User: The target is a blue (type 1) copper domain protein from Alcanivorax: MAAGSALRQAGTLEPLTLQYDGQWQPQTITLPEQAARRLTLVNHSNDWHLMALGSETSLRDQALMHRLMPDLRKDFPNTRLLEAGGQATLDWRFDEPGHFAMRCMRPDHQDREAPLLITVKGPAGARR

The starting nanobody is: QVQLQESGGGLVQPGGSLRLSCAASGLTFRIQAVGWFRQAPGKEREFVAMIRSSDGSTDYADSVKGRFTISRDNGKNTVYLQMDSLKPEDTAVYYCAAVIKIGYDGGYPIYGVSWGQGTQVTVSS

The two are predicted to dock like this:
């Protein structure tokens, strides 16, 4: 699973719009640890996508689940179905420093579509 | 917890056959689907075949269609991969994996993956 937690902090989430048309705009983002965002995912492409947010390890496991259980389109809290030309909202808190991505979980898309790359910064001096 | 144990790997000549077994134990009623994956040296792990617990439906990677058959024996909690017409490119460590329904969060099901330890299949050229 992605290293996120339920949002318990009351208040307005800072919005962040991410646009997809075969590539993400922006293609990379950097966030401070504990950042909480209302991610608006906008699909300008002609195909539907099952976009999931997580670490590379968690996304690899999730992709296997979707390969084995193709009916699991909306059963993951880190995942949103984007219809062609549509959009969806994902409210997320990045609890841990690290490297995360947004990837489509459709089996036919995984090696062919560039992910959104997300770096969550840790304390000064931490290099992995 | 669900535990998976593969068996049946070995050395075989091109054109030969092997049958792999994936025996499940523990809370096997939680298993929603079982799949076979393989990883050749220096390559990414790849999907081979799957069988869904609910209706027994199957799917196969294009590279193995017509040569490999996935099946199950519900009485033994075992899924099989019959591999026929084996080729040197089928050489890999073969893993079974199960999608497990582990609970609910806010009324939505939560799933996990359980992996076996792997079994080596070698097709000599």
């Amino acid at each position: 699973m992605a290293a996120g937690s339920a949002l318990r902090q009351a208040g307005t989430l800072e919005p962040l719009t991410l646009q997809y048309d075969g590539q993400w705009q922006p293609q990379t983002i950097t966030l401070p640890e504990q950042a909480a965002r209302r991610l608006t995912l906008v699909n300008h492409s002609n195909d539907w996508h099952l976009m999931a947010l997580g670490s590379e390890t968690s996304l690899r496991d999730q992709a296997l689940m979707h390969r084995l259980m193709p009916d699991l389109r909306k059963d993951f809290p880190n995942t949103r179905l984007l219809e062609a030309g549509g959009q969806a909202t994902l409210d997320w808190r990045f609890d841990e420093p690290g490297h995360f991505a947004m990837r489509c979980m459709r089996p036919d898309h995984q090696d062919r579509e560039a992910p959104l790359l997300i770096t969550v910064k840790g304390p000064a001096g931490a290099r992995r | 917890q669900v535990q998976l144990q593969e068996s049946g790997g070995g050395l075989v000549q091109p054109g030969g056959s092997l049958r792999l077994s994936c025996a499940a134990s523990g809370l096997t009623f939680r298993i929603q689907a079982v799949g076979w994956f393989r990883q050749a040296p220096g390559k990414e792990r790849e999907f081979v075949a799957m069988i869904r617990s609910s209706d027994g439906s199957t799917d196969y990677a294009d590279s193995v269609k017509g040569r490999f058959t996935i099946s199950r024996d519900n009485g033994k909690n075992t899924v099989y991969l019959q591999m026929d017409s084996l080729k040197p490119e089928d050489t890999a460590v073969y893993y079974c994996a199960a999608v497990i329904k582990i609970g609910y969060d806010g009324g939505y099901p939560i799933y996990g993956v359980s992996w076996g330890q792997g079994t080596q299949v070698t097709v000599s050229s």

How does it sit?

Reply: All structures and outcomes here are computed, with no affinity measured. Numbering runs sequentially along each chain, not by an antibody scheme.

The nanobody covers a helix and neighbouring loop. Its framework residues Phe37, Phe47 and Trp115, with Met50 in CDR2, lie along the target's Leu64, Arg67 and Leu68. In CDR1, Gln32 meets target Met69, and Ala33 meets Leu68 and Met69. CDR3 supplies Val99, Tyr111 and Val113, which between them cover target Met65, Leu68, Met69 and Leu72.

User: What does Q32F/I110M do?

Reply: It is predicted to bind worse, so the start remains the working design. Gln32 rests on target Met69, while Ile110 in CDR3 has no stable partner. The variant cannot be placed reliably, leaving the cause unclear.

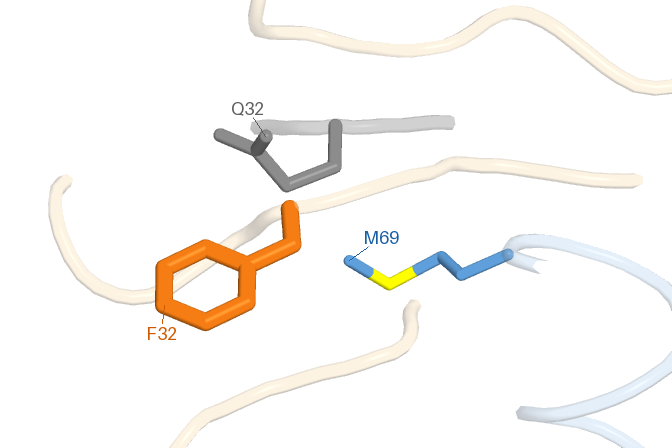
Q32F beside target Met69, with the old side chain gray, the new one orange and the target blue. In every panel, a dashed line is a polar contact in that particular model; the discussion ignores those that don't recur across predictions.

User: And Y111F/V113I?

Reply: Predicted affinity is essentially unchanged, and neither mutation is kept. Phe111 retains target Leu72 and adds Asp75, while Ile113 extends from Met65 to Asp61 and Leu64. These conservative swaps seem to fit, but broader contact brings no evident benefit.

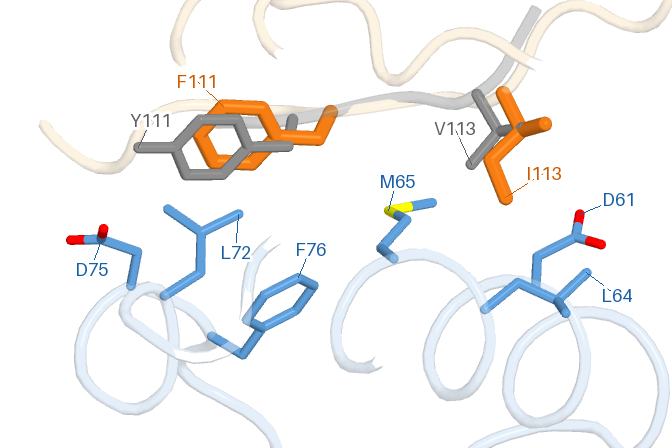
V113I and Y111F with target Asp61, Leu64, Met65, Leu72, Asp75 and Phe76.

User: What about V99Y/P109G, both in CDR3?

Reply: The pair is predicted to be very damaging and is dropped. Val99 nestles among target Met65, Leu68 and Met69, and Pro109 grazes Asp75. No dependable pose emerges. Tyrosine may overfill the valine's space, or glycine may loosen the loop.

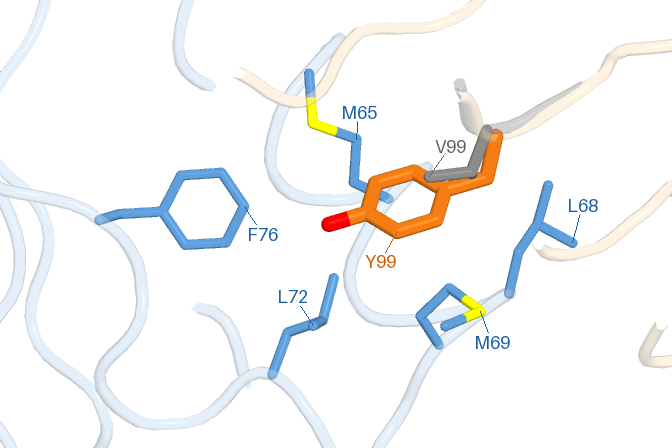
V99Y laid onto the earlier pose, with target Met65, Leu68, Met69, Leu72 and Phe76.

User: How does A33F/V113M fare?

Reply: Predicted affinity falls sharply, and the start stands. Ala33 lies against target Leu68 and Met69, and Val113 against Met65. Both replacements are larger, so crowding is plausible, though the pose is too uncertain to tell.

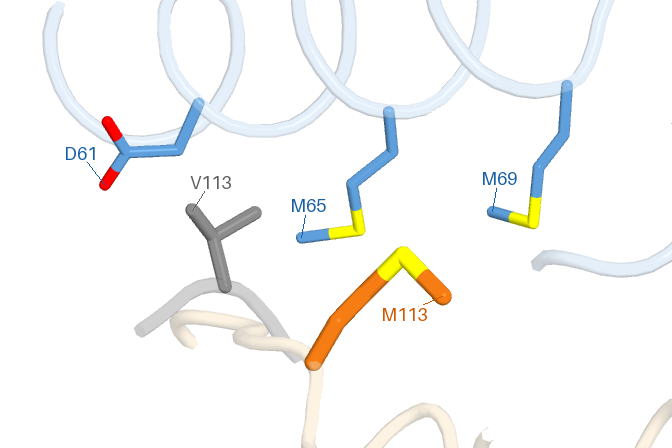
V113M with target Asp61, Met65 and Met69.

User: And A97L/P109R?

Reply: This is predicted to bind better and becomes the working design. At the base of CDR3, Ala97 only brushes target Leu68, whereas Leu97 reaches Leu64, plausibly filling a hydrophobic gap. Arg109 settles against the oppositely charged Asp75, and the binder's Tyr108 gains target Pro77. Either mutation could be responsible.

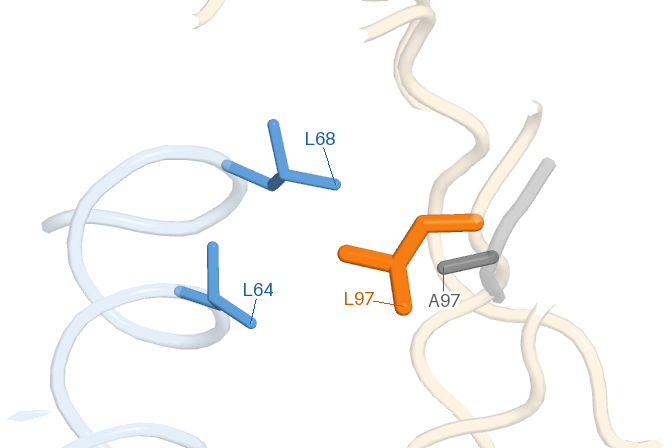
A97L with target Leu64 and Leu68.

User: What happens with Q32K/L97A/R109P/G112K?

Reply: The predicted effect is negative, so the step is discarded. Ala97 only skims target Leu64 and Leu68, and the binder's Ala33 loses Leu68. Lys32 keeps Met69, Pro109 stays against Asp75, and Lys112, like glycine, hardly meets Met65. Weaker helix packing may outweigh a new hydrogen bond from binder Tyr111 to Asp75.

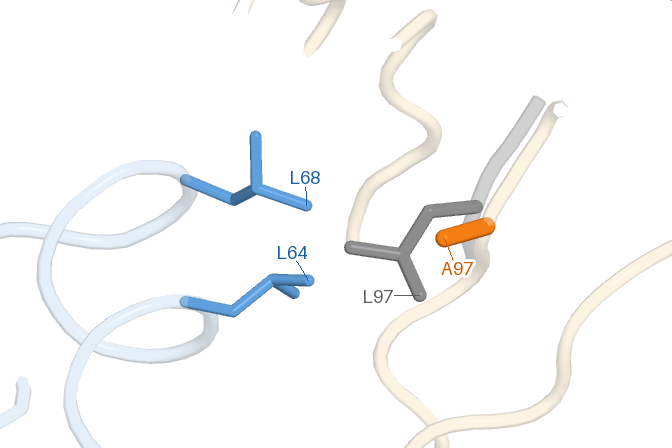
L97A with target Leu64 and Leu68.

User: What about Y111F/G112S?

Reply: Predicted affinity rises, and both mutations are carried forward. Phe111 keeps target Met65 and Leu72 but gives up tyrosine's contact with Asp75. Ser112 still only grazes Met65. A purely hydrophobic ring may suit this patch, or serine may steady the loop. Y111F also appears in the neutral second step, so it cannot take the credit alone.

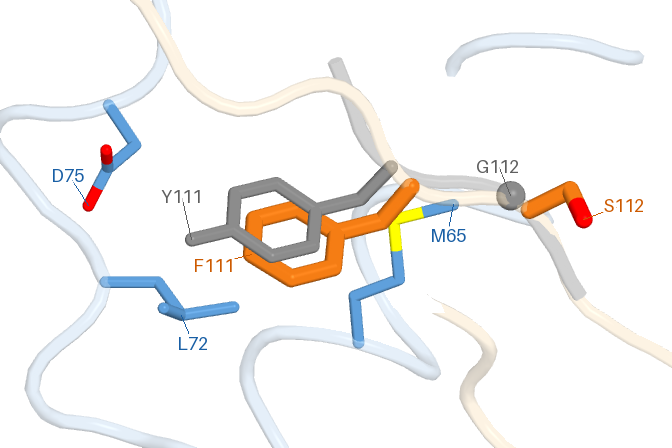
Y111F and G112S with target Met65, Leu72 and Asp75.

User: And L97A/S112L?

Reply: The model makes this much less likely to bind, and it is set aside. Shortening residue 97 again gives up firm contact with target Leu64, and binder Ala33 again loses Leu68. Leu112 remains marginal to Met65, so its bulk appears to offer nothing in return.

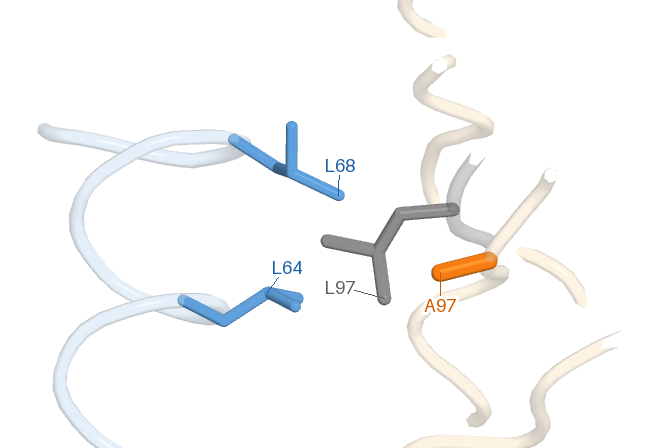
L97A with target Leu64 and Leu68.

User: What does Q32D/Y108A do?

Reply: It is predicted to bind far worse and is not kept. Tyr108 lies on target Asp75 and Pro77, contacts alanine cannot maintain, and binder Phe111 loses Met65. The ring may anchor CDR3 to the target loop. However, Asp32 also puts a charge against hydrophobic Met69, which could contribute.

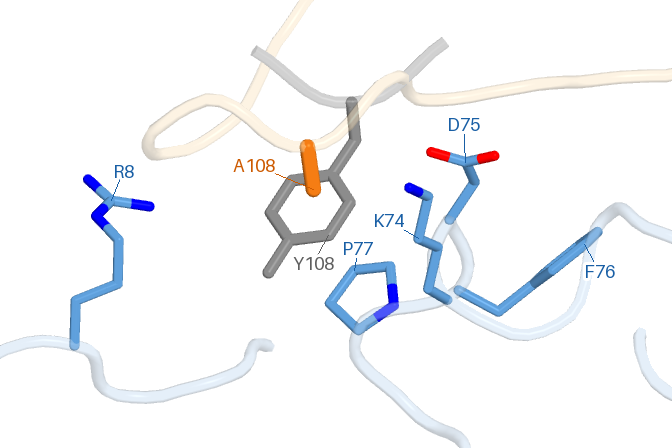
Y108A with target Arg8, Lys74, Asp75, Phe76 and Pro77.

User: How about L97Y/Y108W/R109S/S112Q?

Reply: The predicted effect is strongly negative, leaving the working design as it is. These mutations enlarge the residues facing target Leu64 and Pro77, remove Arg109's salt bridge with Asp75, and lengthen residue 112 near Met65. Without a trustworthy pose, their effects cannot be separated.

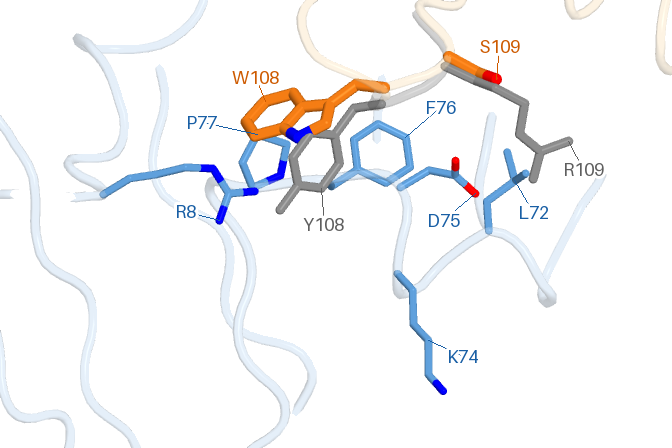
Y108W and R109S laid onto the earlier pose, with target Arg8, Leu72, Lys74, Asp75, Phe76 and Pro77.

User: And R109Y/V113N?

Reply: Predicted affinity falls, so both are dropped. Tyr109 loses the salt bridge and scarcely reaches target Asp75. Asn113 hydrogen-bonds to the backbone of Asp61 but puts a polar group against Met65, perhaps a poor trade. Binder Ala33 loses Leu68. Gains elsewhere evidently do not compensate: binder Leu97 meets Leu68, Tyr108 meets Phe76, and Asp105 pairs with Arg8.

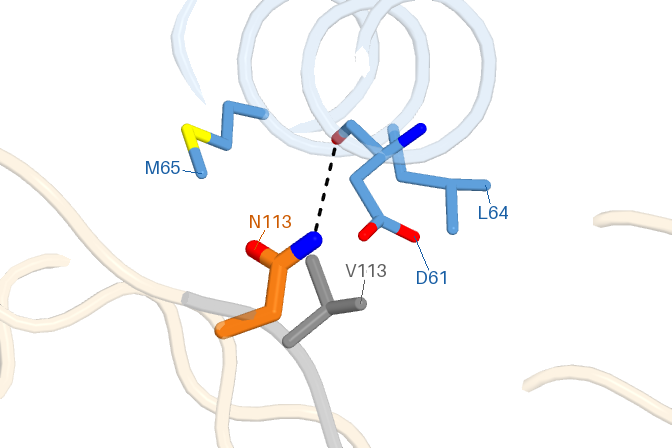
V113N with target Asp61, Leu64 and Met65.

User: What about R52Q/L97P/V99A/F111L?

Reply: This is predicted to be highly damaging and is discarded. Arg52 in CDR2 hydrogen-bonds to the backbone of target Leu68, while Leu97, Val99 and Phe111 cover the hydrophobic patch from Leu64 to Leu72. The variant has no reliable pose. Smaller side chains probably weaken that cover, and proline may distort the base of CDR3.

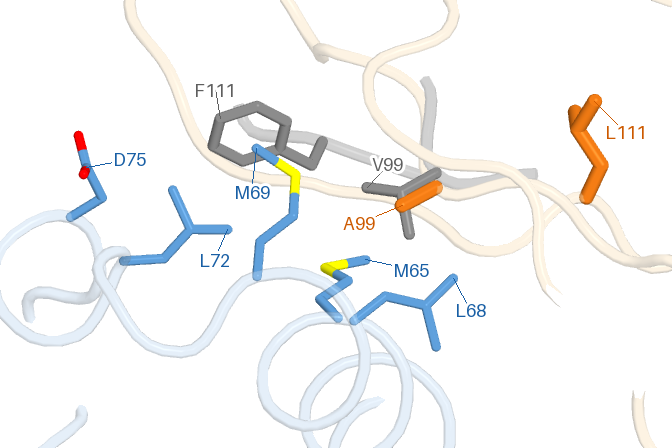
V99A and F111L laid onto the earlier pose, with target Met65, Leu68, Met69, Leu72 and Asp75.

User: And L97Y/S112R?

Reply: It is predicted to bind worse and is not adopted. Tyr97 still meets target Leu64 and Arg112 only grazes Met65, but the nanobody shifts, possibly to accommodate the bulk. Its Ala33 loses Leu68 and Met69, and Gln32 slides from Met69 to Leu68. Framework Phe37 meets target Arg60, and Arg45 comes near that same positive charge, which may repel it.

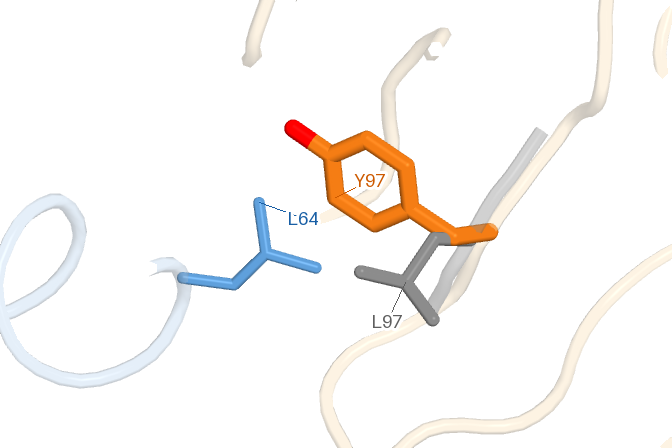
L97Y with target Leu64, the old binder laid onto the new pose.

User: How does S57R/Y104S/D105G/R109P fare?

Reply: It is predicted to be advantageous and becomes the working design. Residue 57 in CDR2 and residues 104 and 105 in CDR3 make no lasting target contact before or after. Pro109 gives up the salt bridge but stays against target Asp75, and binder Phe111 gains Phe76. CDR3 may sit more favorably, though the contacts explain little.

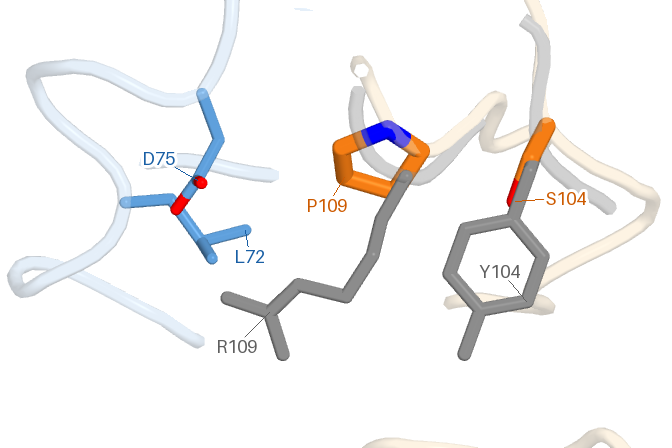
R109P and Y104S with target Leu72 and Asp75.

User: What about L97A/F111Y?

Reply: By the model it is less likely to bind, so the working design stays. Tyr111 keeps the phenylalanine's contacts and adds a hydrogen bond to target Asp75, and binder Val113 gains Leu64. But Ala97 only brushes Leu64 and Leu68. Every return to alanine here accompanies a predicted loss, suggesting leucine matters, although it is never changed alone.

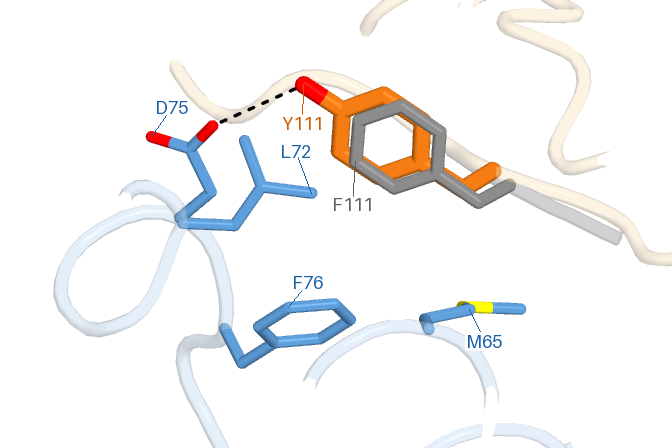
F111Y with target Met65, Leu72, Asp75 and Phe76.

User: Which design is best overall?

Reply: The one carrying S57R/A97L/Y104S/D105G/Y111F/G112S, which has a confidently modelled interface and is predicted to bind far better than the start: QVQLQESGGGLVQPGGSLRLSCAASGLTFRIQAVGWFRQAPGKEREFVAMIRSSDGRTDYADSVKGRFTISRDNGKNTVYLQMDSLKPEDTAVYYCLAVIKIGSGGGYPIFSVSWGQGTQVTVSS

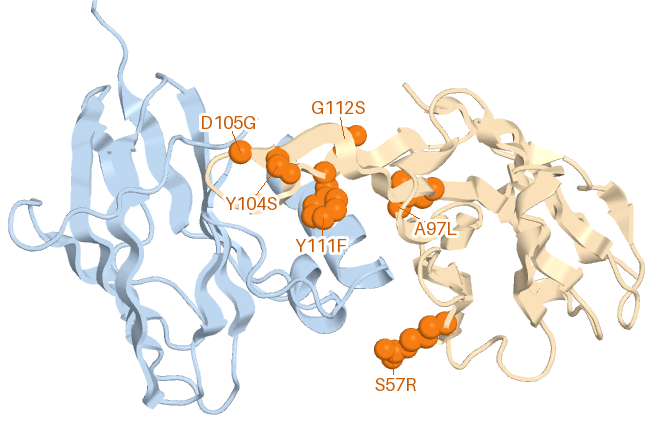
The final complex, with the target pale blue, the binder pale orange and side chains differing from the start as orange spheres.

User: What does this target want from a binder?

Reply: The predictions favor close hydrophobic cover of target Leu64, Met65, Leu68, Met69 and Leu72. On the binder, that means leucine at 97, a small residue at 33, compact aliphatic side chains at 99 and 113, and an aromatic at 111, with phenylalanine in the best design. Phe37, Phe47, Met50 and Trp115 support this core, and Gln32 borders it. Tyr108 extends onto target Asp75, Phe76 and Pro77. At the rim, binder Arg52 and Asp59 form salt bridges with target Asp71 and Arg67, while position 109 can do without one.

Since mutations always come in groups, the cautions are inferences. The predictions disfavor large rings at 33, 97 and 99, alanine at 97 or 108, long side chains at 112, and trading hydrophobic packing for an extra hydrogen bond.